# Mutating a nanobody against a bacterial DUF4926 domain-containing protein

Target: MRSQVSFTLFDVVTLKVDIPEEKLLRGMQGVVIDIYETPEKAYEVEFCDDEGKTISQLALLPDQVG

Starting nanobody: QVQLQESGGGLVQAGGSLRLSCAASGRVGKLLALGWYRQAPGKEREFVATITRRDRIDYADSVKGRFTISRDNAKNTVYLQMNSLKPEDTAVYYCAALYLVPVEGGGGQFETYDYWGQGTQVTVSS

Computed backbone of the complex, before any changes:
């Protein structure tokens, strides 16, 4: 059974996969800062350190975040 | 803590213009968006306009084409240019800021937090 998950702008989301080239590990939290609908649904997500400095910002597919 | 200070409100005749300003001060997380809301007597507070740190802009339908939101390069000050004002625009206008804030002791956990100004009165006479 698959849960239906949809996010809106400024939702805090949790990474569900490792992305080593961006220095991101599953379980890290980021914030949705943009939403793309084409060519497919994607979220621009910004990951920050404890001081608010951006670690990485990238487009993620809905199943990569929760 | 973040503090928001609005300015620029006042009395204006219908058809006139006003420019509101809001400066955010204080240190907390990362600023995500700035916006304006308004509340007329006896009504619920309603959305007017927002601008995000990526410059995505949204307006309430009732103000589109008449109001313009903008921010300065520092990204902690927001403006609302209000043109073609109508008596129904009469309200207290509130500045709002949305921040991403680290959870204390949370080790990489975050939440969003809204901050509000005290409001500035805009009165549009017919």
């Amino acid at each position: 059974m698959r849960s239906q998950v949809s996010f809106t702008l400024f939702d805090v989301v949790t990474l569900k996969v490792d992305i080593p080239e961006e220095k991101l590990l599953r379980g890290m939290q980021g914030v949705v800062i943009d939403i793309y609908e084409t060519p497919e649904k994607a979220y621009e997500v910004e990951f920050c350190d404890d001081e608010g400095k951006t670690i990485s910002q990238l487009a993620l597919l809905p199943d990569q975040v929760g | 803590q973040v503090q928001l200070q609005e300015s620029g409100g006042g009395l204006v005749q219908a058809g006139g213009s006003l420019r509101l300003s809001c400066a955010a001060s204080g240190r907390v997380g990362k600023l995500l968006a700035l916006g304006w809301y308004r509340q007329a007597p006896g009504k619920e507070r309603e959305f007017v306009a927002t601008i995000t740190r990526r410059d995505r802009i949204d307006y309430a339908d009732s103000v589109k084409g008449r109001f313009t939101i903008s921010r300065d390069n520092a990204k902690n000050t927001v403006y609302l240019q209000m043109n073609s004002l109508k008596p129904e625009d009469t309200a207290v206008y509130y500045c709002a800021a949305l921040y991403l804030v680290p959870v204390e002791g949370g080790g990489g956990q975050f939440e969003t937090y809204d901050y509000w100004g005290q409001g500035t009165q805009v009165t549009v006479s017919s």

The target site spans strands carrying Phe10, Val12, Gln29, Gly30, Val31, Ile33, Asp34, Glu46 and Cys48, plus loops carrying Leu9, Asp49 through Gly52, and Thr54. Numbering is sequential along each chain, without an antibody scheme.

All structures and binding effects here are computed rather than measured. Every mutation is in the nanobody, and each mutant is compared with the parent sequence, the best design so far.

## Arg56Lys and Phe110Tyr

Problem: Do lysine in place of Arg56 and tyrosine in place of Phe110 make the nanobody stick better?

Solution: No, predicted binding is worse. Tyr110 adds hydrogen bonds to the target backbone at Cys48 and Asp49, but position 56 loses its salt bridge to target Asp34 and its packing against Leu9. Either mutation could be responsible.

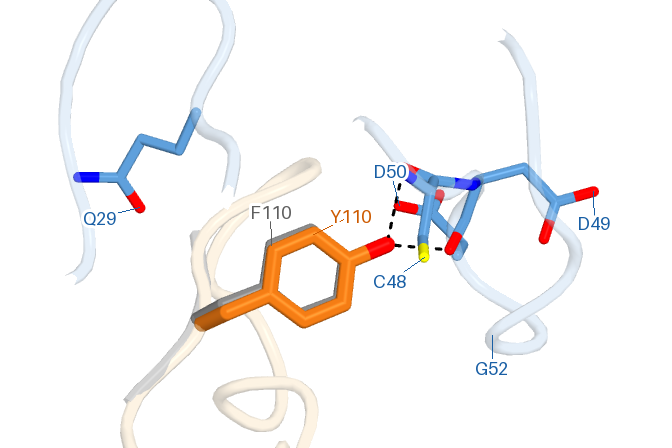
Tyrosine (orange) in place of Phe110 (gray), with target Gln29, Cys48 and Asp49 (blue). In every panel, a dashed line is a polar contact in that particular model; a bond that most other predictions lack is treated as absent in the text.

## Arg53Tyr and Asp58Phe

Problem: Will tyrosine in place of Arg53 and phenylalanine in place of Asp58 let the nanobody engage more strongly?

Solution: Yes, more strongly, as modelled. In CDR2, Tyr53 trades a salt bridge to target Glu46 for a hydrogen bond and rests against Phe10 and Ile33. Phe58 reaches target Leu9, where aspartate had no lasting contact. Both rings plausibly bury hydrophobic surface, and both carry forward.

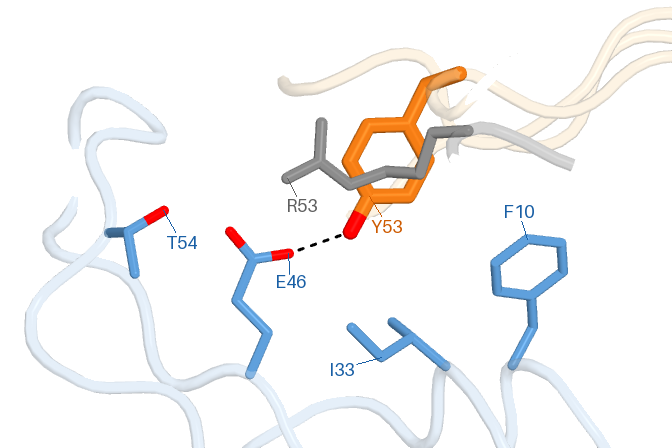
Tyrosine in place of Arg53, with target Phe10, Ile33 and Glu46.

## Leu100Phe

Problem: Does phenylalanine in place of Leu100 bring stronger binding than the parent sequence's?

Solution: Yes, stronger binding is predicted. This CDR3 leucine leaned only on target Val31, while the ring also covers Val12, Gly30 and Cys48. Its broad face seems to suit this nonpolar patch, and Phe100 stays.

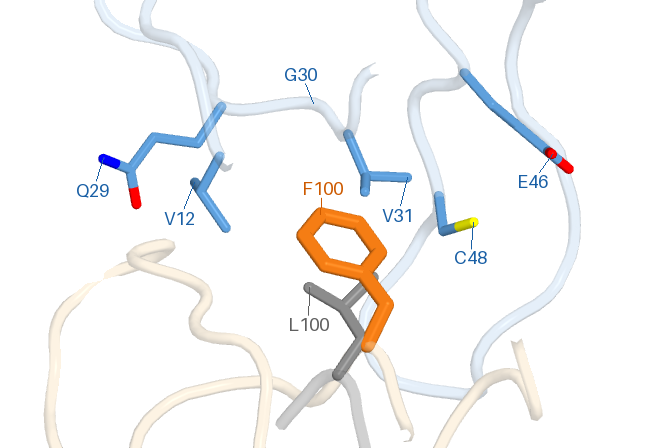
Phenylalanine in place of Leu100, with target Val12, Gly30, Val31 and Cys48.

## Leu32Ile and Thr112Ser

Problem: Do isoleucine in place of Leu32 and serine in place of Thr112 compromise binding?

Solution: Yes, predicted binding is severely compromised, and no reliable pose emerges. Leu32 sat against target Phe10 and Val31, while Thr112 only grazed Phe10 and Val12. Isoleucine's earlier branching may fit poorly, though neither mutation is isolated.

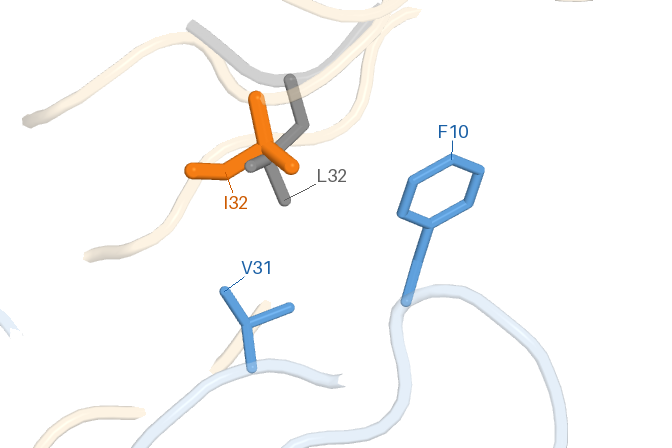
Isoleucine in place of Leu32, with target Phe10 and Val31.

## Phe110Val and Glu111Phe

Problem: Do valine in place of Phe110 and phenylalanine in place of Glu111 improve the nanobody's grip?

Solution: No, modelled binding is far worse, and the placement becomes uncertain. Phe110 lay against target Asp49 and made a backbone hydrogen bond to Gln29, while Glu111 brushed target Val12. Losing the ring at 110 might unsettle CDR3, as might adding one next door.

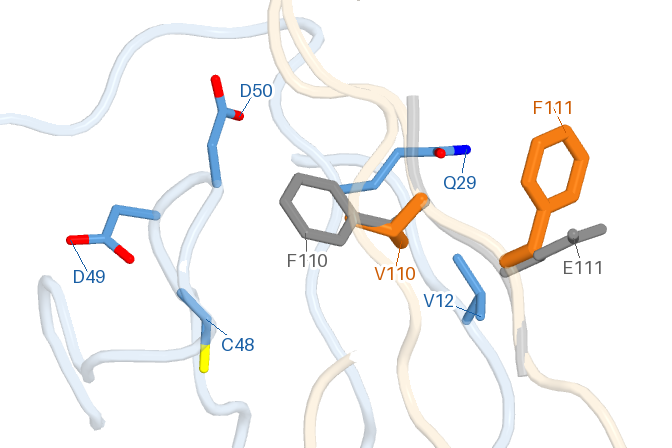
Valine in place of Phe110 and phenylalanine in place of Glu111, with target Val12, Gln29 and Asp49.

## Arg27Asn and Arg54Thr

Problem: Will asparagine in place of Arg27 and threonine in place of Arg54 strengthen engagement?

Solution: No, weaker engagement is expected. Position 27 loses its faint contact with target Glu51, and Thr54 scarcely reaches target Ile33, which arginine lay against. Removing positive charge near an acidic surface may also hurt.

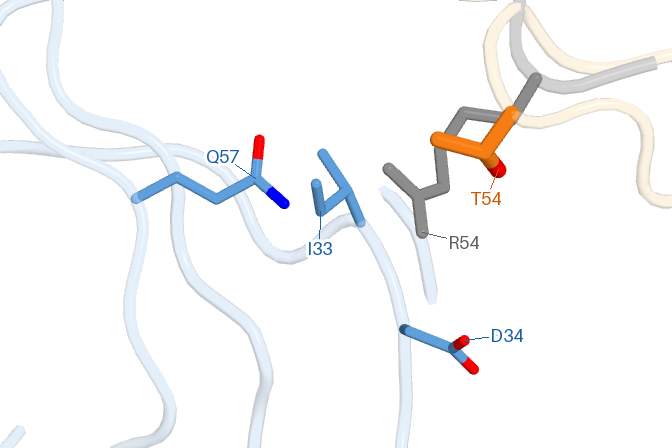
Threonine in place of Arg54, with target Ile33, Asp34 and Gln57.

## Leu34Met and Gly105Pro

Problem: Do methionine in place of Leu34 and proline in place of Gly105 bring stronger binding?

Solution: Yes, computed binding strengthens, and both join the parent sequence. Neither old residue touched the target steadily, and Met34 does not either. Pro105 skims target Asp50, which gains a hydrogen bond from the nanobody's Gly106 backbone, while nanobody Lys30 settles against target Gly52. Proline may stiffen CDR3, but methionine could contribute indirectly.

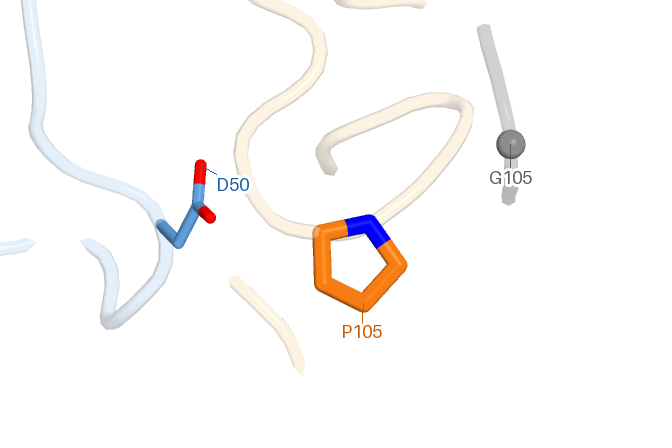
Proline in place of Gly105 near target Asp50, with the earlier nanobody overlaid on the mutant's pose.

## Gly29Lys and Ala33Tyr

Problem: Do lysine in place of Gly29 and tyrosine in place of Ala33 impair binding?

Solution: Yes, greatly, in a prediction that yields no dependable pose. In CDR1, Gly29 lightly touched the target's Asp50 to Gly52 stretch, and Ala33 nestled against target Phe10. Larger side chains may lack room at either spot.

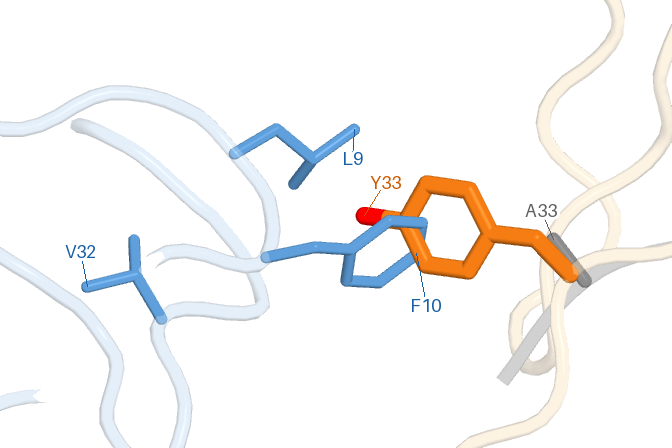
Tyrosine in place of Ala33, overlaid on the parent's pose, with target Leu9, Phe10 and Val32.

## Lys30Asn and Ala33Tyr

Problem: Do asparagine in place of Lys30 and tyrosine in place of Ala33 make the nanobody stick better?

Solution: No, predicted binding is far worse, and the pose changes. Lys30 gives up its packing, its salt bridge to target Glu46 and its hydrogen bond to Thr54. Asparagine bonds to the target's Asp50 backbone instead. Tyr33 still meets target Phe10 and hydrogen-bonds to its backbone, yet both mutants carrying it fare badly, suggesting that its bulk is unwelcome.

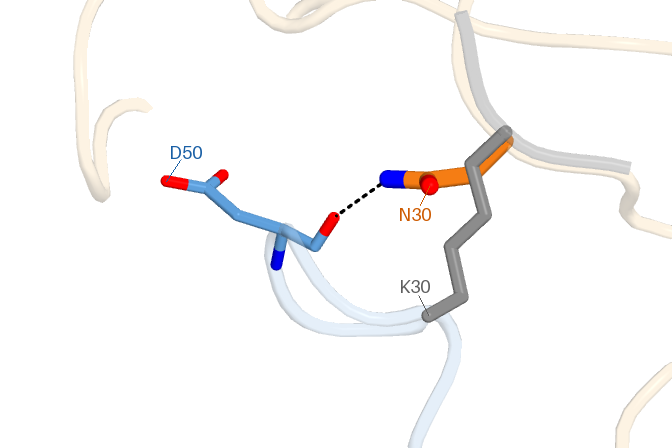
Asparagine in place of Lys30 near target Asp50, with the parent overlaid on the mutant's pose.

## Tyr53Asn and Phe100Asn

Problem: Will asparagine in place of both Tyr53 and Phe100 let the nanobody engage more strongly?

Solution: No, far less strongly, as modelled. Asn53 loses target Ile33 and hardly reaches Glu46, while Asn100 retains only target Val31. Small polar side chains probably leave both hydrophobic patches poorly covered.

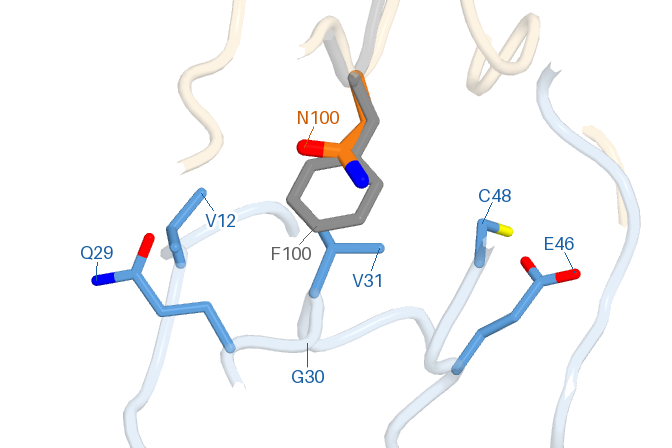
Asparagine in place of Phe100, with target Val12, Val31 and Cys48.

## Leu32Phe and Arg56Leu

Problem: Do phenylalanine in place of Leu32 and leucine in place of Arg56 bring stronger binding?

Solution: No, computed binding weakens sharply, without a trustworthy pose. The ring may crowd target Phe10 and Val31, where Leu32 fitted, and leucine cannot reproduce arginine's salt bridge to target Asp34.

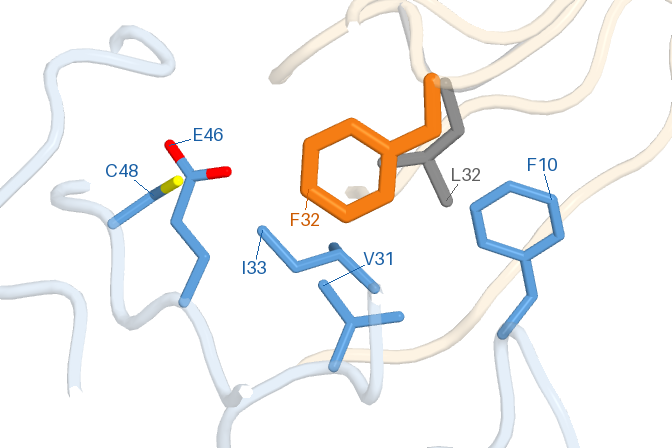
Phenylalanine in place of Leu32, with target Phe10 and Val31.

## Arg56Lys

Problem: Does lysine in place of Arg56, on its own, compromise binding?

Solution: No, predicted binding stays about the same. Lysine preserves the salt bridge to target Asp34, so either positive residue appears to serve here. That casts suspicion on Tyr110 in the earlier pairing, although the parent sequence was different and lysine lost the bridge there.

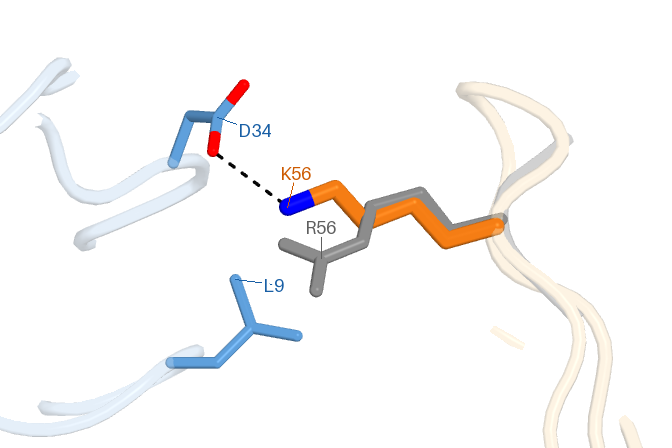
Lysine in place of Arg56, with target Leu9 and Asp34.

## Phe100Met

Problem: Does methionine in place of Phe100 improve the nanobody's hold?

Solution: No, modelled binding is far worse. Methionine keeps target Val31 and Cys48 but loses Val12 and Gly30, and new hydrogen bonds elsewhere fail to compensate. A flexible chain seems a poor substitute for a flat ring.

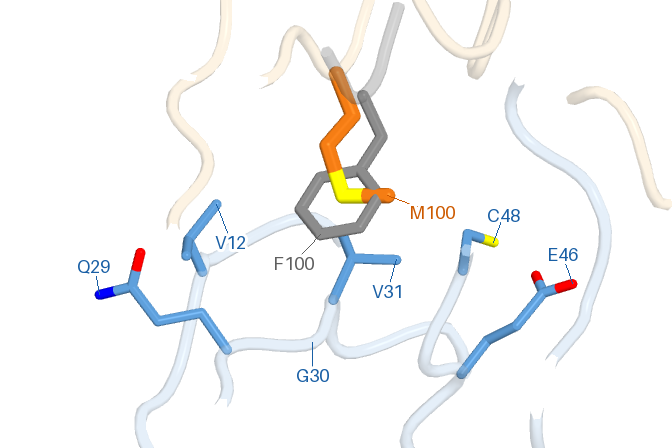
Methionine in place of Phe100, with target Val12, Gly30, Val31 and Cys48.

## Phe100Leu and Gln109Leu

Problem: Will leucine in place of both Phe100 and Gln109 strengthen engagement?

Solution: No, weaker engagement is predicted. Leu100 again reaches only target Val31, and Leu109 swaps a hydrogen bond to target Gln29 for packing. The earlier comparison at position 100 suggests that the missing ring contributes.

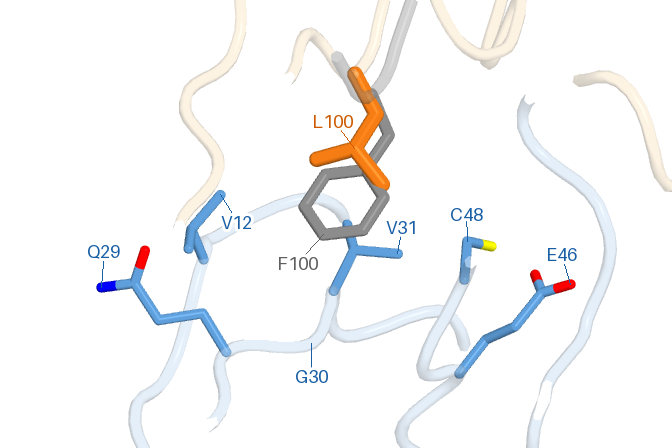
Leucine in place of Phe100, with target Val12, Val31 and Cys48.

## Pro102Lys

Problem: Does lysine in place of Pro102 bring stronger binding?

Solution: No, computed binding weakens. Lysine keeps proline's contact with target Asp50 and even adds a salt bridge. However, nanobody Gly106 loses its hydrogen bond to that aspartate, and Phe110 leaves target Asp49. Proline may hold CDR3 in a shape worth more than the charge pair.

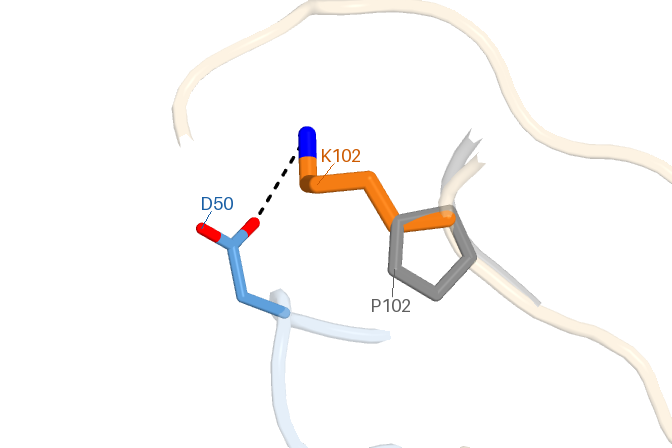
Lysine in place of Pro102, with target Asp50.

## Phe100Ile

Problem: Does isoleucine in place of Phe100 compromise binding?

Solution: Yes, a large loss is predicted. Isoleucine keeps target Val31 but misses Val12, Gly30 and Cys48. Hydrophobicity alone appears insufficient, even with hydrogen bonds gained elsewhere.

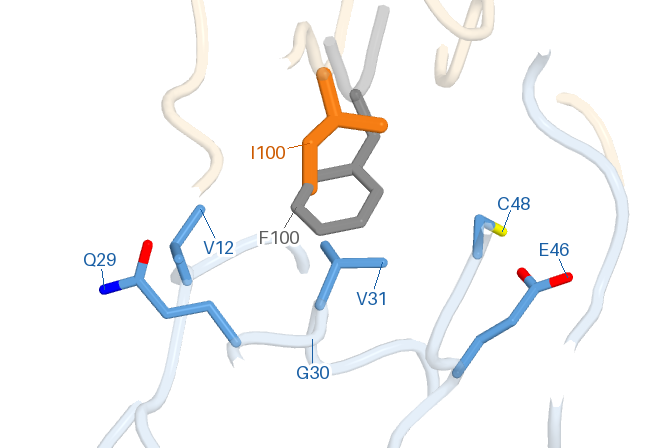
Isoleucine in place of Phe100, with target Val12, Gly30, Val31 and Cys48.

## What this target wants

The best design carries Met34, Tyr53, Phe58, Phe100 and Pro105. It is predicted to bind far better than the start, with a confidently modelled interface.

Its sequence: QVQLQESGGGLVQAGGSLRLSCAASGRVGKLLAMGWYRQAPGKEREFVATITYRDRIFYADSVKGRFTISRDNAKNTVYLQMNSLKPEDTAVYYCAALYFVPVEPGGGQFETYDYWGQGTQVTVSS

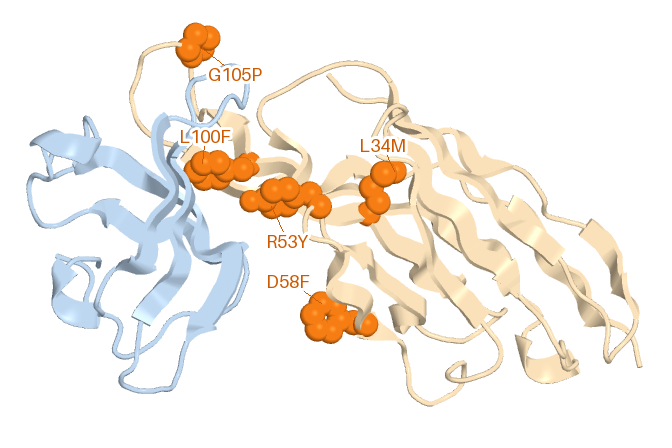
The final complex, with the target pale blue, the nanobody pale orange and the changed side chains as orange spheres.

The predictions favor aromatic rings over the target's hydrophobic surface. The clearest case is Phe100, which spans target Val12, Gly30, Val31 and Cys48 better than leucine, isoleucine or methionine. Tyr53 and Phe58, favored as a pair, cover target Ile33 and Leu9. Around target Phe10, the preferred designs retain Leu32 and a small Ala33.

They also keep positive charges facing the target's acids: Lys30 for Glu46, and arginine or lysine at 56 for Asp34. In CDR3, they keep Pro102 by target Asp50 and Phe110 by target Gln29 and Asp49. The predictions caution against losing the ring at 100, trading Pro102 for a salt bridge and, on the evidence of paired mutations, adding bulk at 32 or 33.